# Designing a nanobody against ribosomal protein S16

The surface this nanobody covers is a helix and nearby loop residues toward the C-terminal end of 30S ribosomal protein S16 from the Microgenomates group. All structures and outcomes here are computed predictions, untested by experiment.

Target: MLTIRLTPIGKKHQRHYRIVVMPARSKLTGIPIATLGTPDKYDAKALADWITKGAQPSLKIREICKIS

Starting nanobody: QVKLEESGGGSVQTGGSLRLTCAASGRTDNIDYMGWFRQAPGKEREFVSGISRSGRTIGYADSVKGRFTISRDNAKNTVDLQMNSLKPEDTAIYYCAAIVLTKDSDITILYIYWGQGTQVTVSS

Modelled complex:
């Protein structure tokens, strides 16, 4: 099962987040299948495509992308 | 802006078939994706199937592949889910979903609209 979730990037105590598609059981260091952008600027069309193909957005992603 | 109404739910025996229909009304010209999710008691809502406006993007959950078929009628603004070879594990409330991509200035914003759900019950 694929998931859509936030992954932390960046330096200690100044982390930034990106929206990625990953297998549900991936390690924190796993290579994402796709990168969709950041919470402030993401590829909404790609996000819709992945959701339509069965990728499950995390609760946080649903909040950020206004998915009820 | 978008209203979704599901129909076709009901009770069937194992091995039976049901066809769900979701009709969209309101500002339907912007609906890029439609699909179905389901939620069994005590479980999280899970993806079942989805289809893009063009029909080029189609997805199924592994648990329903080969048994369920999604189709879309853009003229009627409907999406159907033909459910064959139903199992007790398919018992759930089935929700229609529509994804709208809307431009605001130079950014594209994703909205998902949900129906109220229709009950499907599969008895042994």
């Amino acid at each position: 099962m694929l998931t859509i979730r936030l992954t932390p990037i960046g330096k200690k105590h100044q982390r930034h987040y990106r929206i990625v598609v990953m297998p549900a059981r991936s390690k924190l260091t796993g290579i994402p299948i796709a990168t969709l952008g950041t919470p402030d600027k993401y590829d909404a069309k790609a996000l819709a495509d992945w959701i339509t193909k069965g990728a499950q957005p995390s609760l946080k992603i649903r909040e950020i992308c206004k998915i009820s | 802006q978008v209203k979704l109404e599901e129909s076709g739910g009901g009770s069937v025996q194992t091995g039976g078939s049901l066809r769900l229909t979701c009709a969209a009304s309101g500002r339907t010209d912007n609906i890029d994706y439609m699909g179905w999710f389901r939620q069994a008691p005590g479980k999280e809502r899970e993806f079942v199937s989805g289809i893009s406006r063009s029909g080029r993007t189609i997805g199924y959950a592994d648990s329903v592949k080969g048994r369920f078929t999604i189709s879309r009628d853009n003229a009627k603004n409907t999406v159907d889910l033909q459910m064959n070879s139903l199992k007790p594990e398919d018992t759930a409330i089935y929700y229609c979903a529509a994804i709208v991509l809307t431009k605001d200035s130079d950014i594209t914003i994703l909205y998902i609209y949900w129906g109220q759900g229709t009950q499907v019950t599969v008895s042994s």

Numbering is sequential along each chain, without an antibody scheme. Mutations are always in the nanobody, and each variant is compared with the template, the best design so far.

## 1. Ile51Leu

Ile51, in CDR2, grazes target Thr52. What does Ile51Leu do?

Prediction: The modelled interaction gets weaker, with no reliable pose. So faint a contact does not explain the loss.

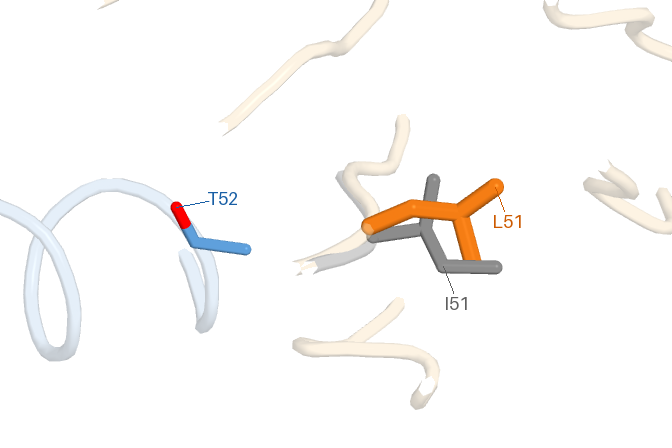
Ile51Leu laid onto the template's pose near target Thr52, with the old side chain gray, the new one orange and the target blue. Only one of the repeated predictions is pictured each time, with dashes for its possible hydrogen bonds; only those that persist from model to model count as bonds in the text.

## 2. Tyr33Phe/Ser52Ala/Thr57Arg

In CDR1, Tyr33 lies against target Ala48, Asp49 and Thr52, hydrogen bonding to Asp49. In CDR2, Ser52 brushes target Thr52, and Thr57 rests on target Thr52 and Lys53. How does Tyr33Phe/Ser52Ala/Thr57Arg fare?

Prediction: It is expected to bind more weakly, and its placement is uncertain. Every mutation removes a hydroxyl, but none can be blamed individually.

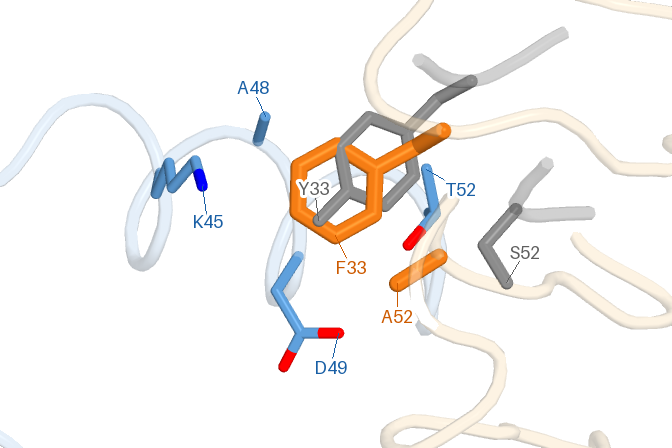
Tyr33Phe and Ser52Ala beside target Lys45, Ala48, Asp49 and Thr52.

## 3. Tyr33Trp

Would Tyr33Trp suit tyrosine's place over target Ala48, Asp49 and Thr52?

Prediction: Modelled binding weakens, leaving no dependable pose. The larger ring may crowd the helix.

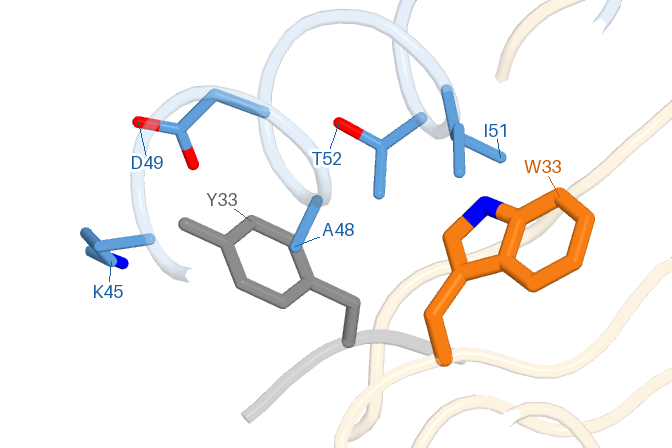
Tyr33Trp near target Ala48, Asp49 and Thr52.

## 4. Tyr33Leu

What if Tyr33Leu puts an aliphatic side chain against those same residues?

Prediction: This variant is also predicted to bind more weakly, without a settled pose. Leucine cannot hydrogen bond to target Asp49, so polarity may matter as well as size.

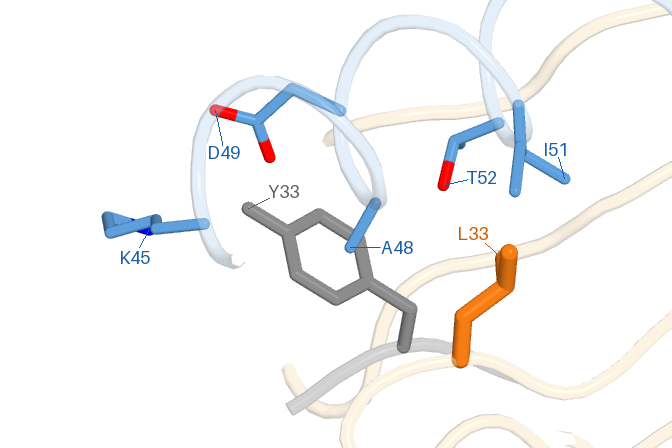
Tyr33Leu near target Ala48, Asp49 and Thr52.

## 5. Gly50Asn/Ile99Thr/Ile109Val

Gly50, in CDR2, skims target Thr52. In CDR3, Ile99 sits on target Ala48 and Ile51, while Ile109 grazes target Ala44. What follows from Gly50Asn/Ile99Thr/Ile109Val?

Prediction: The computed interaction weakens and the docking is unclear. Threonine may suit Ile99's nonpolar patch poorly, though that mutation is not isolated.

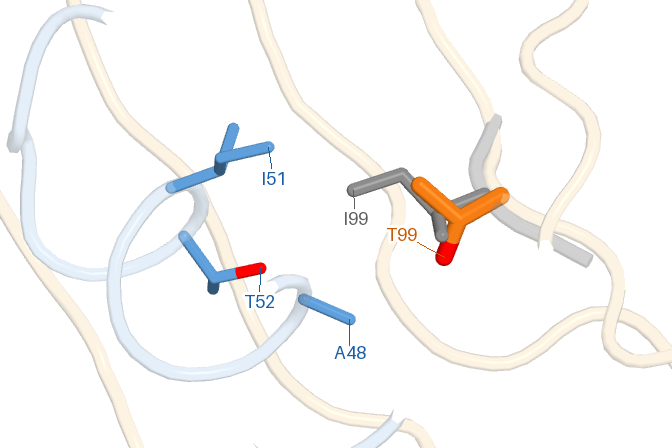
Ile99Thr laid onto the template's pose near target Ala48, Ile51 and Thr52.

## 6. Leu101Tyr

Leu101, in CDR3, leans on target Ala44 and Lys45. How does Leu101Tyr compare?

Prediction: Weaker binding is expected, and no trustworthy pose emerges. A rigid ring may fit here less well than leucine.

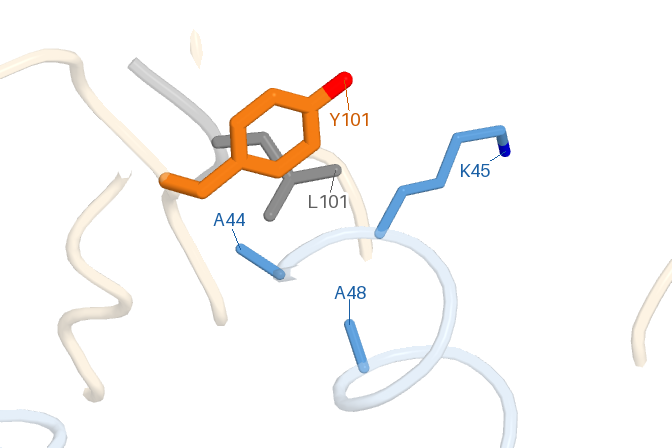
Leu101Tyr beside target Ala44, Lys45 and Ala48.

## 7. Gly50Leu/Gly59Trp/Thr108Tyr

Gly50 skims target Thr52, Gly59 in CDR2 skims target Thr52 and Lys53, and Thr108 in CDR3 rests on target Ala44. What happens with Gly50Leu/Gly59Trp/Thr108Tyr?

Prediction: The modelled interaction gets weaker, its geometry unresolved. All add bulk, so crowding is plausible at any of them.

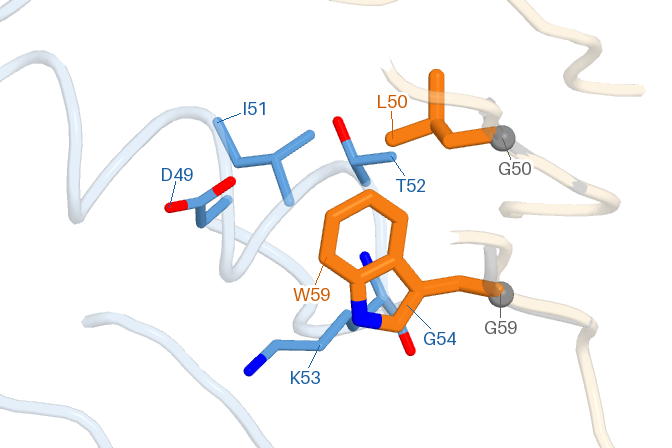
Gly59Trp and Gly50Leu laid onto the template's pose near target Thr52, Lys53 and Gly54.

## 8. Tyr33Ala/Ile99Thr/Leu110Ile

Tyr33 and Ile99 meet the helix around target Ala48, and Leu110 in CDR3 nestles against target Leu47, Ala48 and Ile67. Where does Tyr33Ala/Ile99Thr/Leu110Ile lead?

Prediction: It leads to weaker predicted binding and an uncertain pose. Together, the mutations may disturb too much packing.

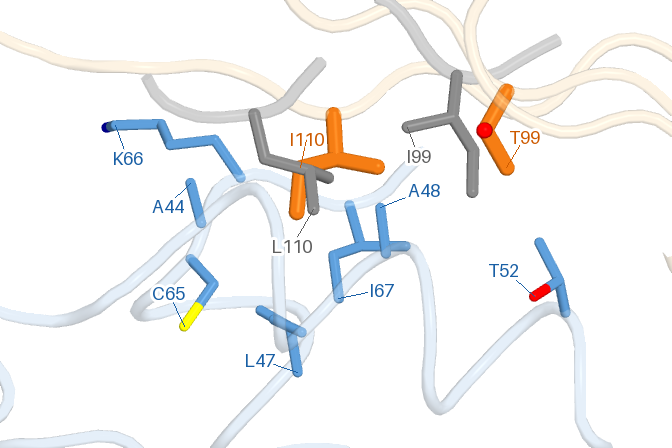
Leu110Ile and Ile99Thr near target Leu47, Ala48 and Ile67.

## 9. Leu110Val/Tyr111Gln/Ile112Tyr

Next to Leu110 and its nonpolar patch, Tyr111 brushes target Lys66 and Ile112 lies on target Ile67. What does Leu110Val/Tyr111Gln/Ile112Tyr bring?

Prediction: The computed interaction is weaker, with no firm placement. The original aliphatic pair may fit target Ile67 better, but the effects cannot be separated.

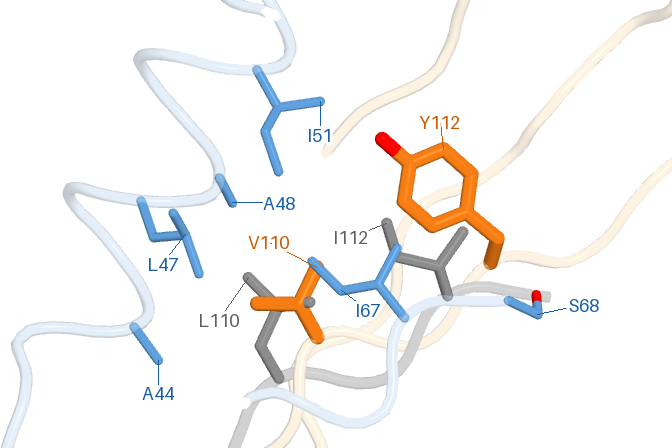
Leu110Val and Ile112Tyr near target Leu47, Ile67 and Ser68.

## 10. Gly59Val

Gly59 only just reaches target Thr52 and Lys53. What about Gly59Val alone?

Prediction: Modelled binding weakens and the pose is unreliable. There may be little room, or the backbone may need glycine's flexibility.

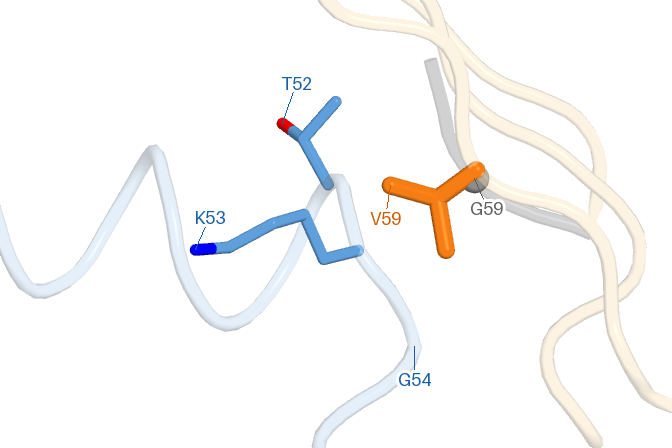
Gly59Val laid onto the template's pose near target Thr52, Lys53 and Gly54.

## 11. Tyr33Asn

Tyr33 covers target Ala48, Asp49 and Thr52, with a hydrogen bond to Asp49. How does Tyr33Asn fare?

Prediction: It is predicted to bind far more tightly and becomes the template. Asn33 hydrogen bonds to target Lys45, Asp49, Thr52 and the backbone of Ala48. Nanobody Asp32 gains a salt bridge to target Lys45, and Leu110's backbone bonds to target Tyr42, while Thr57 stops packing against target Thr52. A compact polar side chain seems to match this polar face better than a ring.

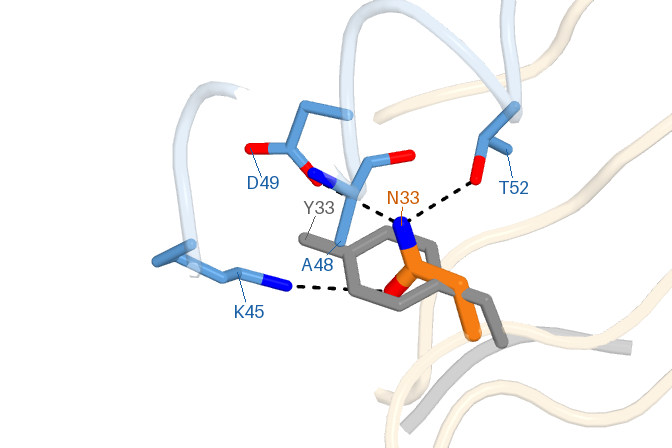
Tyr33Asn among target Lys45, Ala48, Asp49 and Thr52.

## 12. Asp32Tyr

Asp32, in CDR1, pairs with target Lys45 but sits near the like charge of target Asp49. What does Asp32Tyr do?

Prediction: Expected binding is about the same, so the template stays. Tyr32 lies along target Lys45, Ala48 and Asp49, hydrogen bonding to Asp49. These gains and the relieved repulsion may offset the losses: the salt bridge, Asn33's bonds to target Lys45 and Ala48, and Leu110's contact with target Ala44.

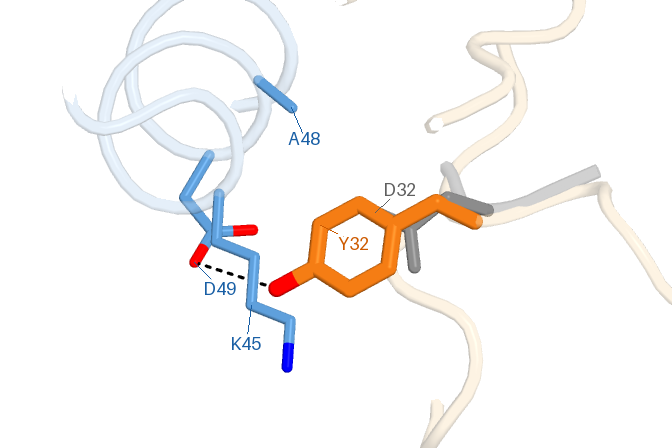
Asp32Tyr beside target Lys45, Ala48 and Asp49.

## 13. Asp32Tyr/Asn33Ser/Tyr111Asp

Asp32 pairs with target Lys45, Asn33 bonds along the helix, and Tyr111 now rests on target Lys66. What comes of Asp32Tyr/Asn33Ser/Tyr111Asp?

Prediction: The modelled interaction gets stronger, making this the template. Tyr32 sits as before, Ser33 bonds only to target Thr52, and Asp111 hardly reaches target Lys66. Thr57 regains target Thr52 and bonds to target Asp49, Leu101 reaches target Ala48, and Leu110 loses target Tyr42 and Ala44. Since Asp32Tyr alone changes little, the gain presumably needs at least one other mutation. Perhaps serine leaves its neighbors more room.

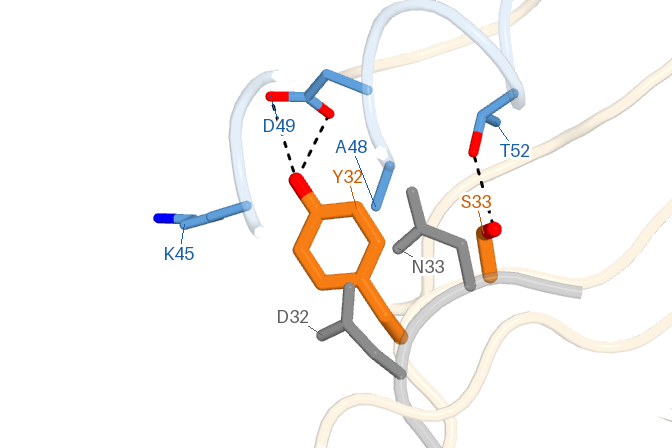
Asp32Tyr and Asn33Ser near target Lys45, Ala48, Asp49 and Thr52.

## 14. Gly50Leu/Ile51Thr/Ile99Val

Gly50 and nanobody Ile51 graze target Thr52, while Ile99 sits on target Ala48 and Ile51. How does Gly50Leu/Ile51Thr/Ile99Val compare?

Prediction: Much weaker binding is expected, with no credible pose. Crowding at position 50 or thinner packing at 99 could contribute.

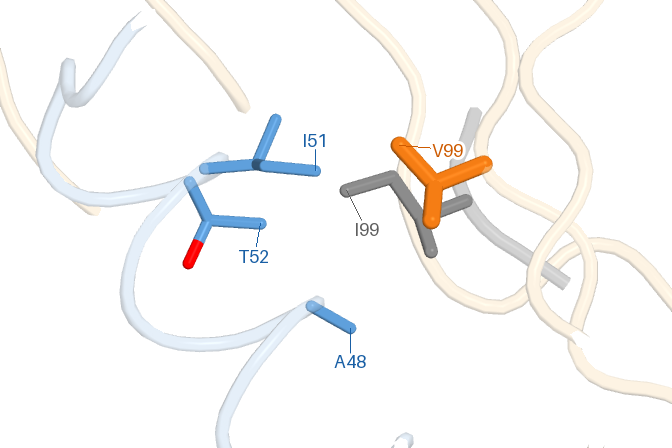
Ile99Val near target Ala48, Ile51 and Thr52.

## 15. Ser105Gly

Ser105, in CDR3, makes no lasting contact with the target. Does Ser105Gly matter?

Prediction: Computed binding hardly moves, and the template stays. Glycine also remains clear of the target, which probably explains it.

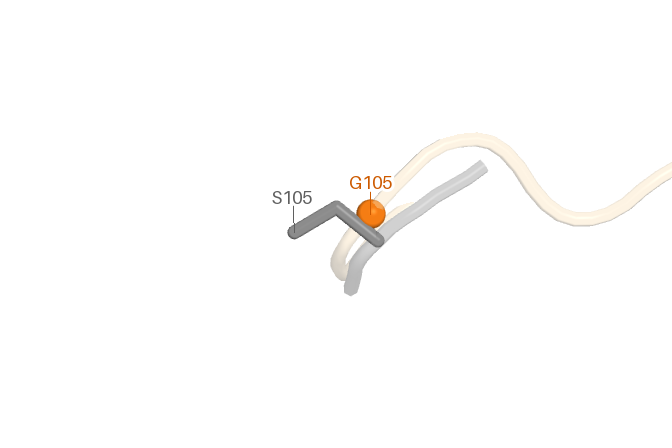
Ser105Gly, with no target residue close enough to draw.

## 16. Tyr32Trp

Tyr32 spans target Lys45, Ala48 and Asp49, bonding to Asp49. What changes with Tyr32Trp?

Prediction: The modelled interaction holds roughly steady, and tyrosine is kept. Trp32 makes the same contacts, its ring NH presumably standing in for the hydroxyl.

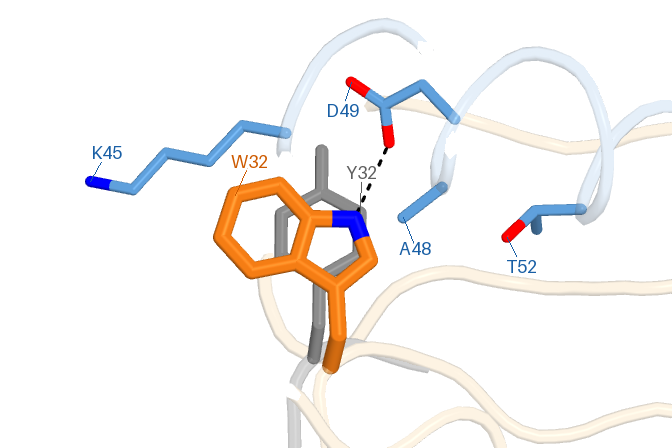
Tyr32Trp beside target Lys45, Ala48 and Asp49.

## 17. Asp106Gly

Asp106, in CDR3, has no consistent target partner. What does Asp106Gly do?

Prediction: Expected binding is essentially unchanged, as is the template. Gly106 finds no partner either, so this charge seems dispensable.

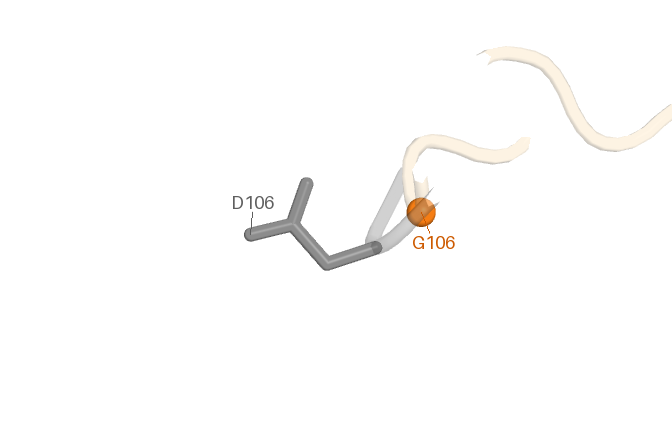
Asp106Gly, with no target residue in drawing range.

## 18. Tyr32Phe/Gly59Asn/Leu101Phe

Tyr32 bonds to target Asp49, Gly59 skims target Thr52 and Lys53, and Leu101 covers target Ala44, Lys45 and Ala48. What follows from Tyr32Phe/Gly59Asn/Leu101Phe?

Prediction: The variant is predicted to bind far more weakly. Both phenylalanines keep their packing partners, but the bond from position 32 disappears. Asn59 meets target Lys53 and bonds to its backbone, while framework Phe47 loses target Thr52. Any of the mutations could be responsible, and a new hydrogen bond is no guarantee of a gain.

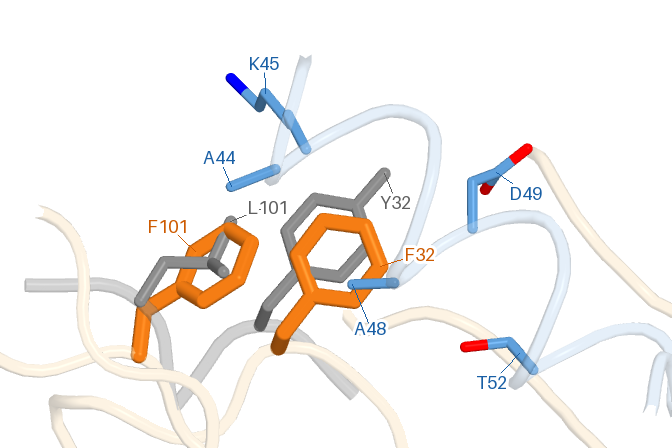
Tyr32Phe and Leu101Phe near target Ala44, Lys45, Ala48 and Asp49.

## 19. Gly50Thr/Thr57Lys/Leu101Tyr

Gly50 grazes target Thr52, Thr57 bonds to target Asp49 and rests on target Thr52 and Lys53, and Leu101 lies around target Ala44. How does Gly50Thr/Thr57Lys/Leu101Tyr fare?

Prediction: The modelled interaction gets much weaker, with no clear pose. Leu101Tyr is unfavorable alone in the starting design, and Lys57 may also repel target Lys53.

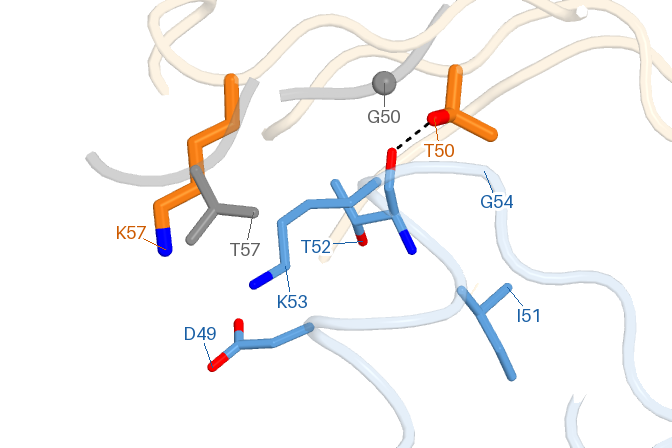
Thr57Lys and Gly50Thr near target Asp49, Thr52 and Lys53.

## What the target wants

The best design is variant 13, carrying Asp32Tyr/Tyr33Ser/Tyr111Asp relative to the start. It is predicted to bind far more tightly than the starting nanobody, with moderate confidence in the interface.

Final nanobody: QVKLEESGGGSVQTGGSLRLTCAASGRTDNIYSMGWFRQAPGKEREFVSGISRSGRTIGYADSVKGRFTISRDNAKNTVDLQMNSLKPEDTAIYYCAAIVLTKDSDITILDIYWGQGTQVTVSS

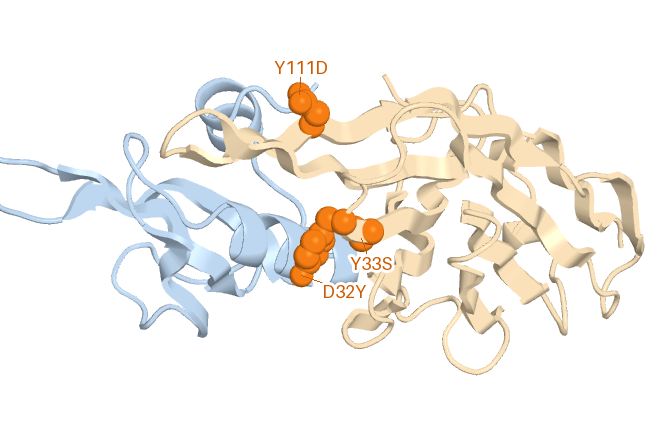
The final complex, with the target pale blue, the nanobody pale orange and the changed side chains as orange spheres.

On the polar side of the helix, the predictions favor a small hydrogen-bonding residue, asparagine or serine, at nanobody position 33. In the final setting, tyrosine or tryptophan at 32 packs along target Lys45 and bonds to target Asp49, which Thr57 also engages. Phe47 covers target Thr52 through Gly54.

On the nonpolar side, they favor keeping Ile99, Leu101, Leu110 and Ile112, along with Thr108, against target Ala44, Leu47, Ala48, Ile51 and Ile67, though most of these change only in combinations. Positions 105 and 106 tolerate glycine.

The predictions disfavor large or nonpolar residues at 33, rings at 101, and replacing nanobody Ile51 or Gly59. With less direct evidence, they also argue against bulk at 50 and positive charge at 57.